Mutating a nanobody against a DUF86 domain-containing protein

The target was a DUF86 domain-containing protein from Oceanospirillales.

Target sequence: MTDVELAIIDQFIVRFSKLQDAMGAKLFPNVLALTQEHGDLPTFIDKVNKLEKIGAIESASAWLRLREMRNQFAHDYPDDPEIQAGLLNKAYGMADDLLDCLSHIKVFSEPYRAM

Starting nanobody, numbered sequentially along the chain: QVQLQESGGGLVQAGGSLRLSCAASGNTFSIDYMGWYRQAPGKEREFVAGIYKKYTVYADSVKGRFTISRDNAKNTVYLQMNSLKPEDTAVYYCAARVGGSEFAYWGQGTQVTVSS

Co-folded model of the target and the binder:
């Protein structure tokens, strides 16, 4: 993997982290408020579990695993083409999973949006 | 700009089936959400079913009886309505959203009448 390709992966992780953090900090509480499910959920994990229960996301554990996977990208880029190819495949899978979650929430929210 | 045209409405006996179609034309490449809504006489317009990518959502009153699907090649969304009940009688409207827009495009509606 070239220096340019490694820089692209680093930019991906920054942008992925910003999107995932915005979803957790803004989108998730807004969806809970929109569905009138926002009371007495003191922790972030409580909020994610509630979103799963009402059907807004498919899996609370999968969401939390995405956060753990992004944290594992730091500082581990061995100079081995097979390991580097695996990192690119992992990044694609993480992007797909995050965007799928966002798409699911968009559809879930439509009955509550003004038309 | 997007135009939506519904078809497939009509009169059907309780327990019967109908399939509604909604064909989109115009600048359809940016449509992200399509859905079905209905309005019975004297009632507010209510959500029936929606679709975006592989994800679908249904109103509780139709879950298990209605199926929404989409043919992206034809820019057409369908509503398969099974086990119809008299309370399903309404004008059914198709709606679409474009690129995260707050505005929805609407069709003119198609009448569905379910007789007992």

All structures and mutational effects described here were computed, not measured.

Round 1 tested V57I in the nanobody's CDR2, and predicted binding was far weaker. V57 had rested against V107 and P111 on a target helix, whereas the mutant could not be placed reliably. Isoleucine adds only one methylene group, so the site may have little room for a larger β-branched side chain. The starting design remained the baseline.

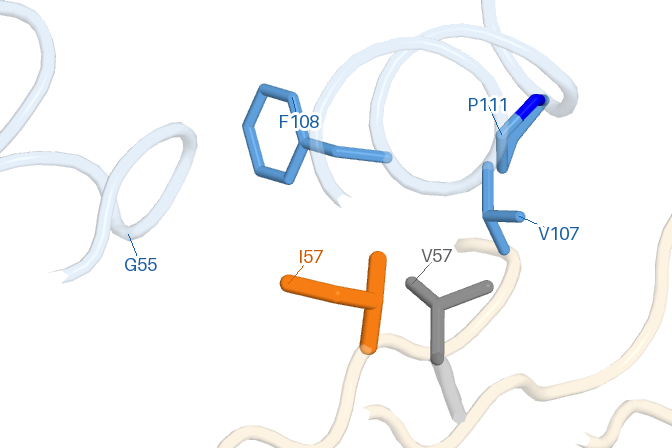
V57I near target V107, F108 and P111, with the old side chain in gray, the new one in orange and target residues in blue. In every panel, a dashed line is a polar contact in that particular model; a bond that most other predictions lack is treated as absent in the text.

Round 2 combined Y33F, G50S, Y55R and R97Q, a set strongly disfavored by the calculation. In the baseline, Y33 lay against target E110, G50 grazed V107, and Y55 covered D100, S103, H104 and V107. The nanobody's R97 formed a salt bridge with E110, which neutral glutamine cannot do. With no dependable complex and four simultaneous changes, the cause could not be assigned. All four were dropped.

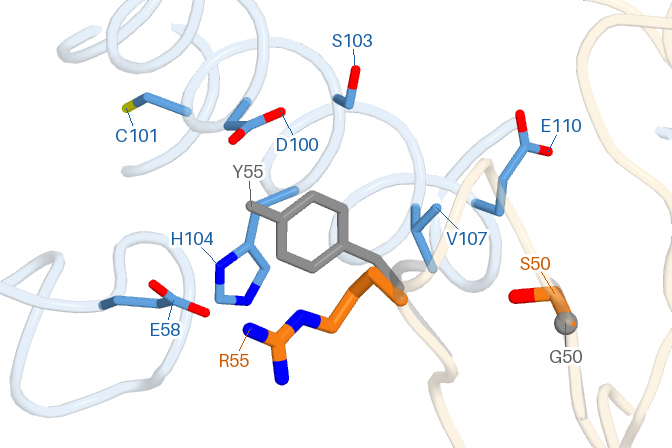
Y55R and G50S laid onto the baseline pose, near target E58, D100, H104, V107 and E110.

Round 3 introduced A95V at the base of CDR3, which was expected to hurt badly. A95 had only brushed target M115, and the valine variant had no well-defined binding mode. So marginal a contact does not explain the loss, although crowding within the nanobody is possible. Alanine stayed.

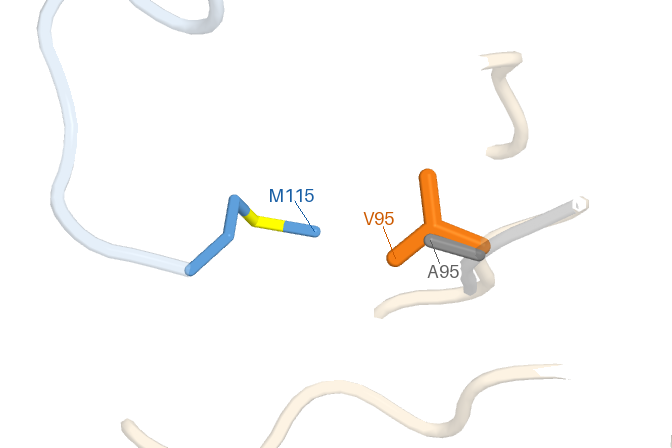
A95V laid onto the baseline pose, beside target M115.

Round 4 brought together Y33H, G50A, Y55D and E102T, and predicted binding was about the same. H33 hydrogen-bonded to target E110, where tyrosine had only packed, and A50 also reached E110. D55 hydrogen-bonded to target H104 but gave up tyrosine's contacts with D100 and S103 and approached the like-charged E58. T102 skimmed target R113. Elsewhere, the nanobody's D32 paired with K106 and its Y37 hydrogen-bonded to E110. Gains and losses may have canceled, and the baseline was unchanged.

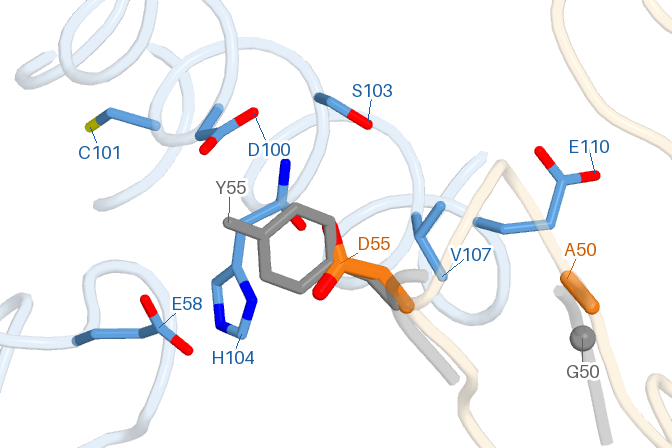
Y55D and G50A with target E58, D100, H104, V107 and E110.

In round 5, D32E in CDR1 was predicted to improve binding. The baseline's aspartate had no consistent partner, but glutamate formed a salt bridge with target K106. The extra methylene group probably brought the same negative charge within easier reach of the lysine. This design became the baseline.

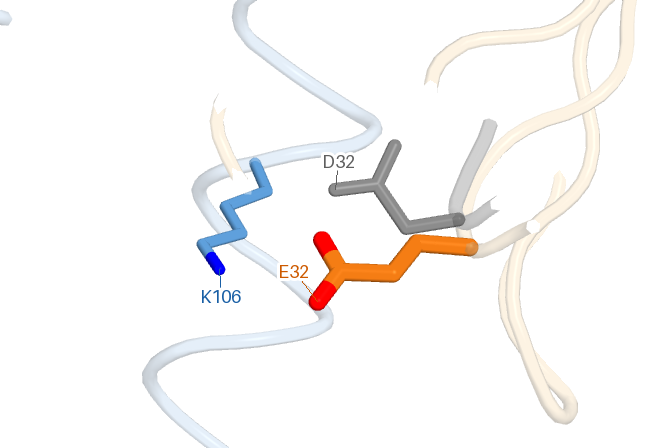
D32E beside target K106.

Round 6 tried R97S in CDR3, which came out far behind in the prediction. Arginine had formed the salt bridge with target E110, lain against R113 despite their shared charge, and hydrogen-bonded to the backbone of A114. Serine has neither the reach nor the charge for that role, which probably explains why no convincing complex emerged. R97 was retained.

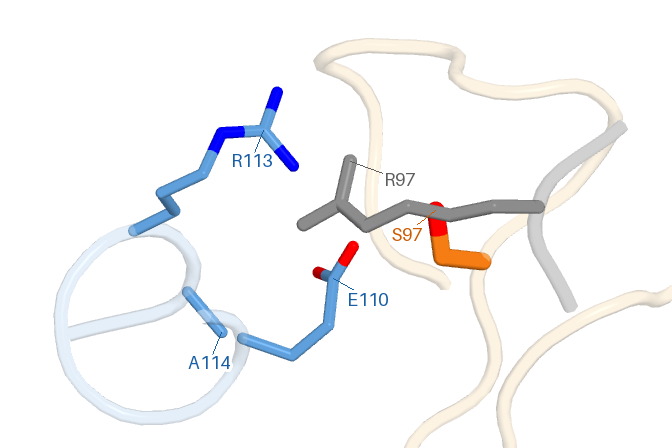
R97S with target E110, R113 and A114.

Round 7 made the CDR1 mutation Y33R, with little effect on predicted binding. Tyrosine's packing against target E110 became a salt bridge, and the nanobody's Y37 and F47 also engaged that glutamate. However, E110 is flanked by target K106 and R113, and the new arginine came close to both. Repulsion may have offset the attraction. The mutation was not kept.

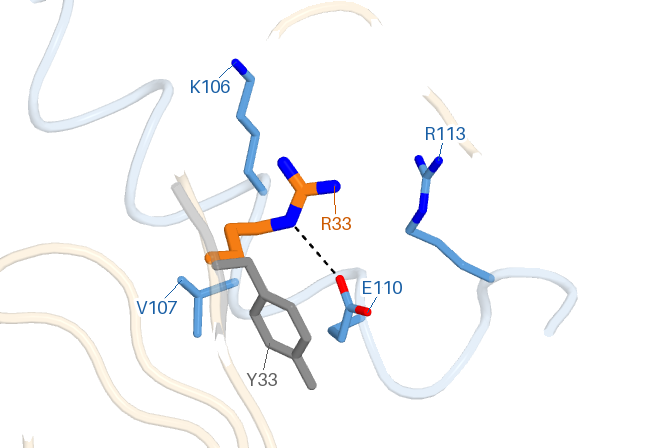
Y33R among target K106, V107, E110 and R113.

Round 8 combined I51F, T56L, V57I and E102Y, and was predicted to impair binding severely. I51 and T56 had lightly touched target V107, V57 had sat on V107 and P111, and E102 had grazed R113. The variant had no reliable placement. V57I had done comparable damage alone, so little could be learned about its companions, and the set was discarded.

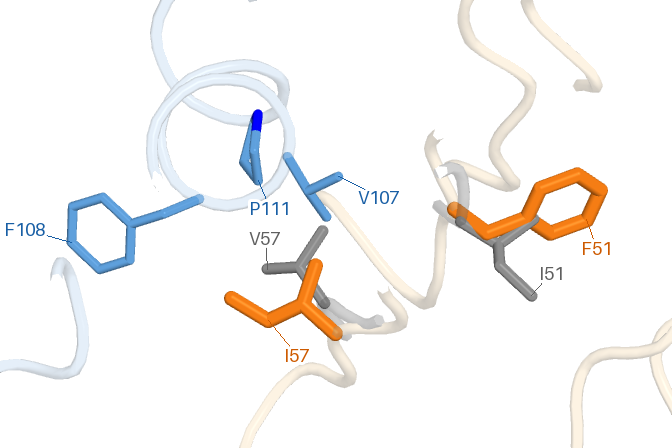
V57I and I51F near target V107, F108 and P111.

In round 9, Y55T in CDR2 was disfavored by the calculation. Tyrosine had spanned target D100, S103, H104 and V107 and hydrogen-bonded to the D100 backbone, while threonine reached only S103 and H104. The nanobody also lost the E32 salt bridge to K106, the K53 hydrogen bond to S103 and the V57 contact with P111. The ring may have helped seat its neighbors, although aspartate had been tolerated here among the other changes of round 4. Y55 stayed.

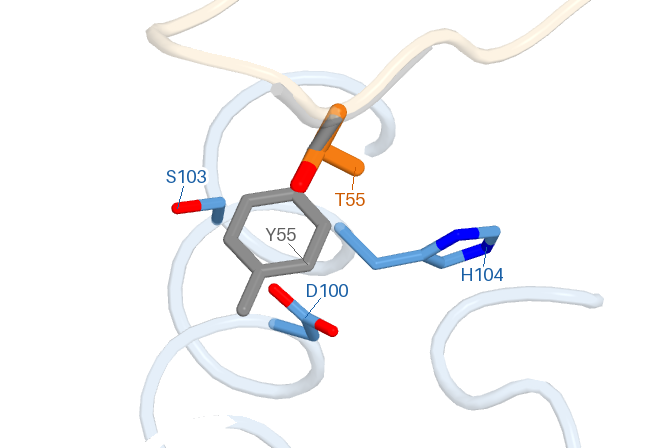
Y55T with target D100, S103 and H104, the old nanobody laid onto the new pose.

Round 10 tested Y52I, also in CDR2, and predicted binding was stronger. The baseline's tyrosine touched target S103 and V107, and isoleucine kept both contacts while adding K106. The nanobody's Y33 now reached V107, although Y55 lost that contact and its backbone hydrogen bond, and R97 packed less against E110. A compact aliphatic group may fit the valine and the hydrocarbon stem of the lysine better than a ring does. Y52I joined D32E in the baseline.

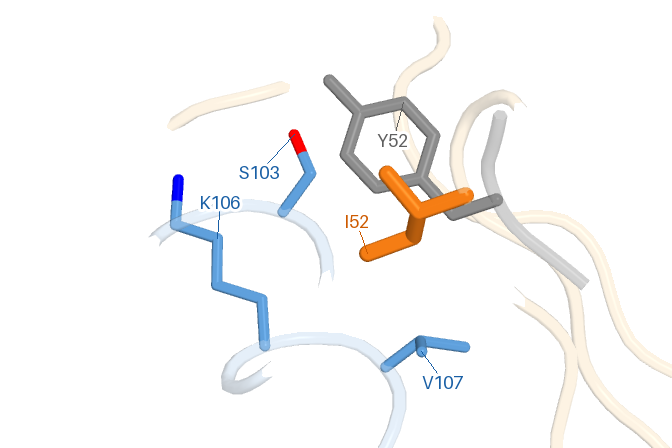
Y52I against target S103, K106 and V107.

Round 11 examined E102Y in CDR3 by itself, and the prediction hardly moved. In this baseline, E102 formed a salt bridge with target R113, whereas tyrosine only brushed R113 and A114. That ion pair apparently contributed little, as is common for charges exposed to water. Glutamate was left in place.

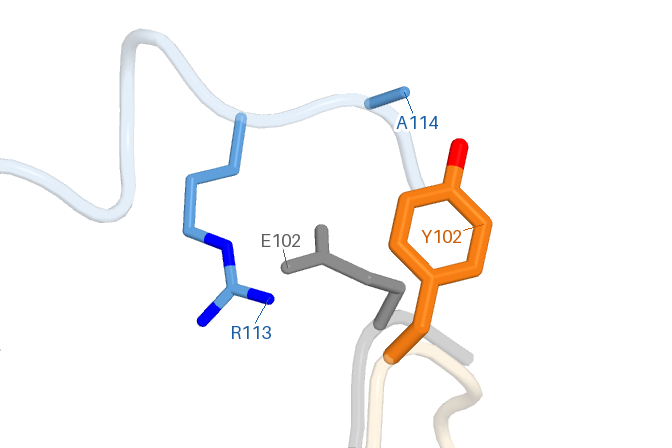
E102Y near target R113 and A114.

In round 12, V57N came out level with the baseline in the prediction. Asparagine kept valine's contact with target V107, lost P111, and hydrogen-bonded to the backbone of V107 and F108. The nanobody's Y37 and R97 gained contacts with E110, while K53 lost one with S103. Polar bonds seemed able to replace some nonpolar packing here, perhaps because asparagine is small and lacks a β-branch. The baseline kept valine.

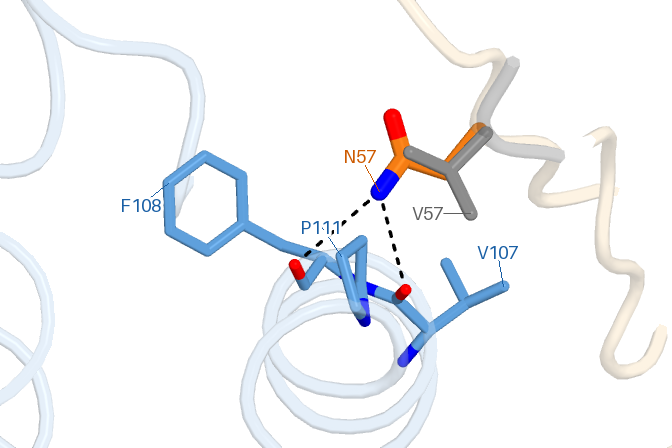
V57N with target V107, F108 and P111.

Round 13 tried E32S, which was expected neither to help nor to hurt. The salt bridge with target K106 disappeared, and serine found no steady partner. This tempered the lesson of round 5: with I52 now touching K106, the bridge may have been dispensable, or the earlier gain may have come partly from removing aspartate. E32 was retained.

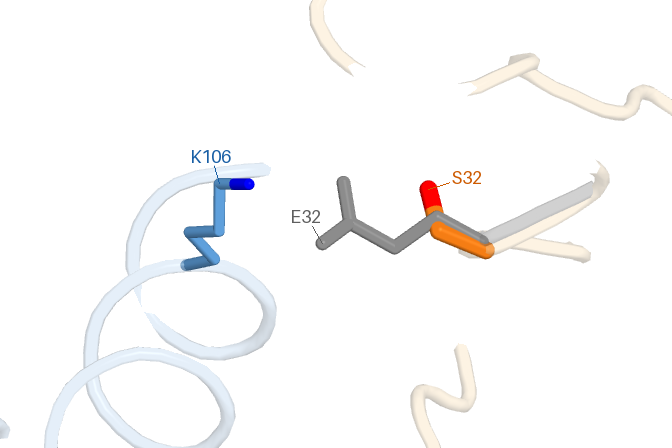
E32S beside target K106.

Round 14 returned to V57I, now alongside E32 and I52, and it again fell far behind in the prediction. Valine's contacts with target V107 and P111 gave way to an uncertain placement of the whole nanobody. Since asparagine had been tolerated, shape seemed to matter more here than hydrophobicity. The baseline stood.

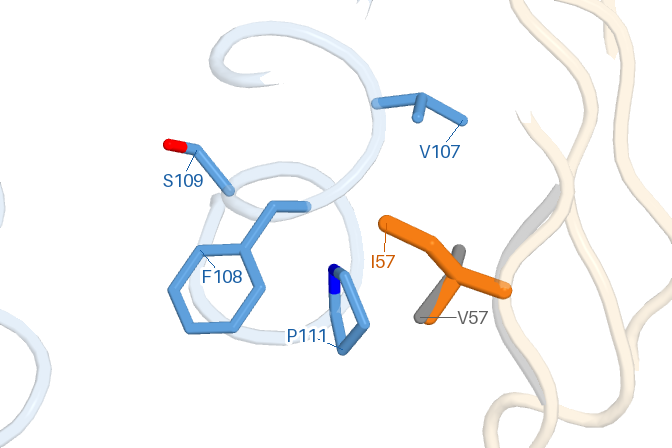
V57I laid onto the baseline pose, near target V107, F108, S109 and P111.

In round 15, R97H was predicted to impair binding greatly. Arginine had paired with target E110 and lain along R113, but the mutant yielded no credible complex. Histidine is shorter and mostly uncharged at neutral pH. Together with R97S, this suggested a need for a long, positive side chain, and arginine stayed.

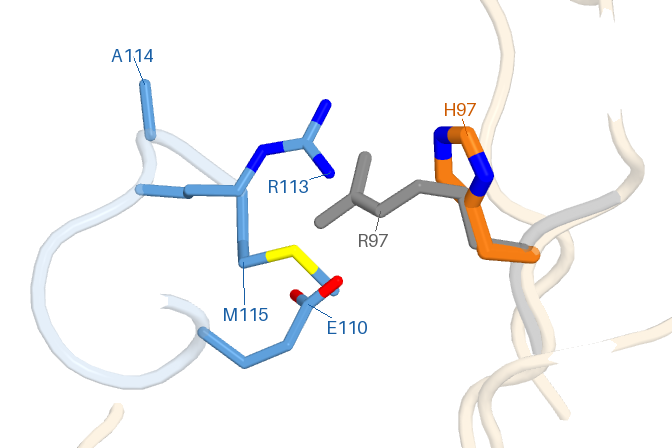
R97H laid onto the baseline pose, with target E110, R113, A114 and M115.

Round 16 combined Y55F, V98L, S101A and A104Y, and the calculation favored the set. F55 kept tyrosine's contacts with target D100, S103 and H104, suggesting that the hydroxyl was unnecessary. In CDR3, L98, like the valine before it, had no steady target contact. A101 hydrogen-bonded through its backbone to target R113, which serine had only grazed. Y104 exchanged alanine's contact with target M115 for a hydrogen bond to E110, while K53 lost its packing on S103. The new hydrogen bonds may have helped, but no mutation was isolated. All four entered the baseline.

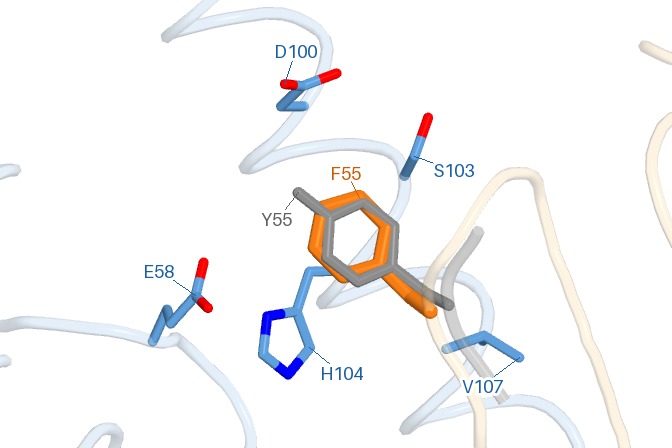
Y55F with target E58, D100, S103, H104 and V107.

Round 17 combined G50V, I52F, V57I and A101Y, and predicted binding was much weaker. G50, I52 and V57 had all bordered target V107, and A101 had bonded to R113. Each was enlarged, and no trustworthy pose remained. Crowding around V107 is plausible, although V57I alone could account for the result. None was kept.

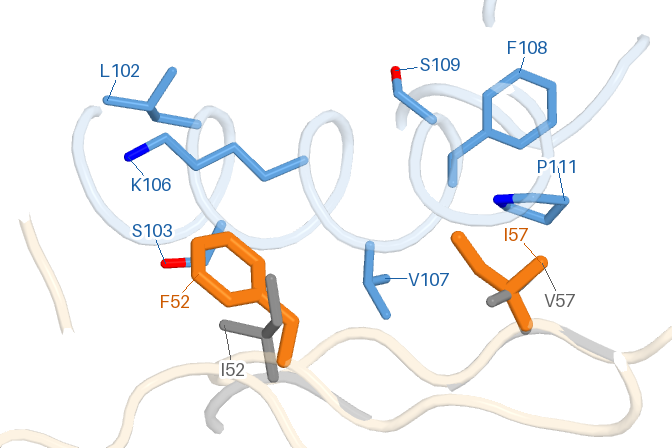
V57I and I52F laid onto the baseline pose, near target S103, K106, V107, F108 and P111.

The best design was therefore that of round 16, carrying D32E, Y52I, Y55F, V98L, S101A and A104Y. It came out far ahead of the starting nanobody in the prediction, although its modelled interface was only moderately certain.

Final sequence: QVQLQESGGGLVQAGGSLRLSCAASGNTFSIEYMGWYRQAPGKEREFVAGIIKKFTVYADSVKGRFTISRDNAKNTVYLQMNSLKPEDTAVYYCAARLGGAEFYYWGQGTQVTVSS

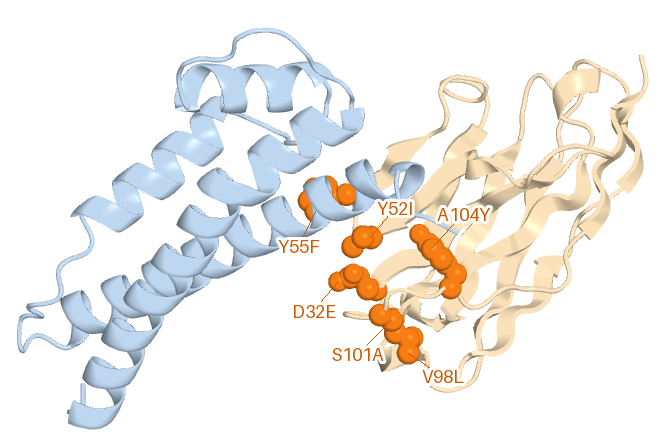
The final complex, with the target in pale blue, the nanobody in pale orange and side chains that differ from the start as orange spheres.

The predictions favor a binder that covers the target's helical face from D100 to P111 and the following loop through M115. Around target V107, they favor compact side chains: isoleucine at nanobody position 52 and valine, or equally asparagine, at 57. An aromatic ring at 55 suits the surface formed by target D100, S103 and H104. Target E110 calls for arginine at 97, accompanied in the best design by a hydrogen bond from Y104. The framework supplies further packing, with F47 on target P111 and Y37, R45 and W106 on M115, though these positions were not varied. Glutamates at 32 and 102 complement target K106 and R113, but each could be replaced at little predicted cost. The calculations argue against isoleucine at 57, valine at 95, threonine at 55, and any short or neutral replacement for R97.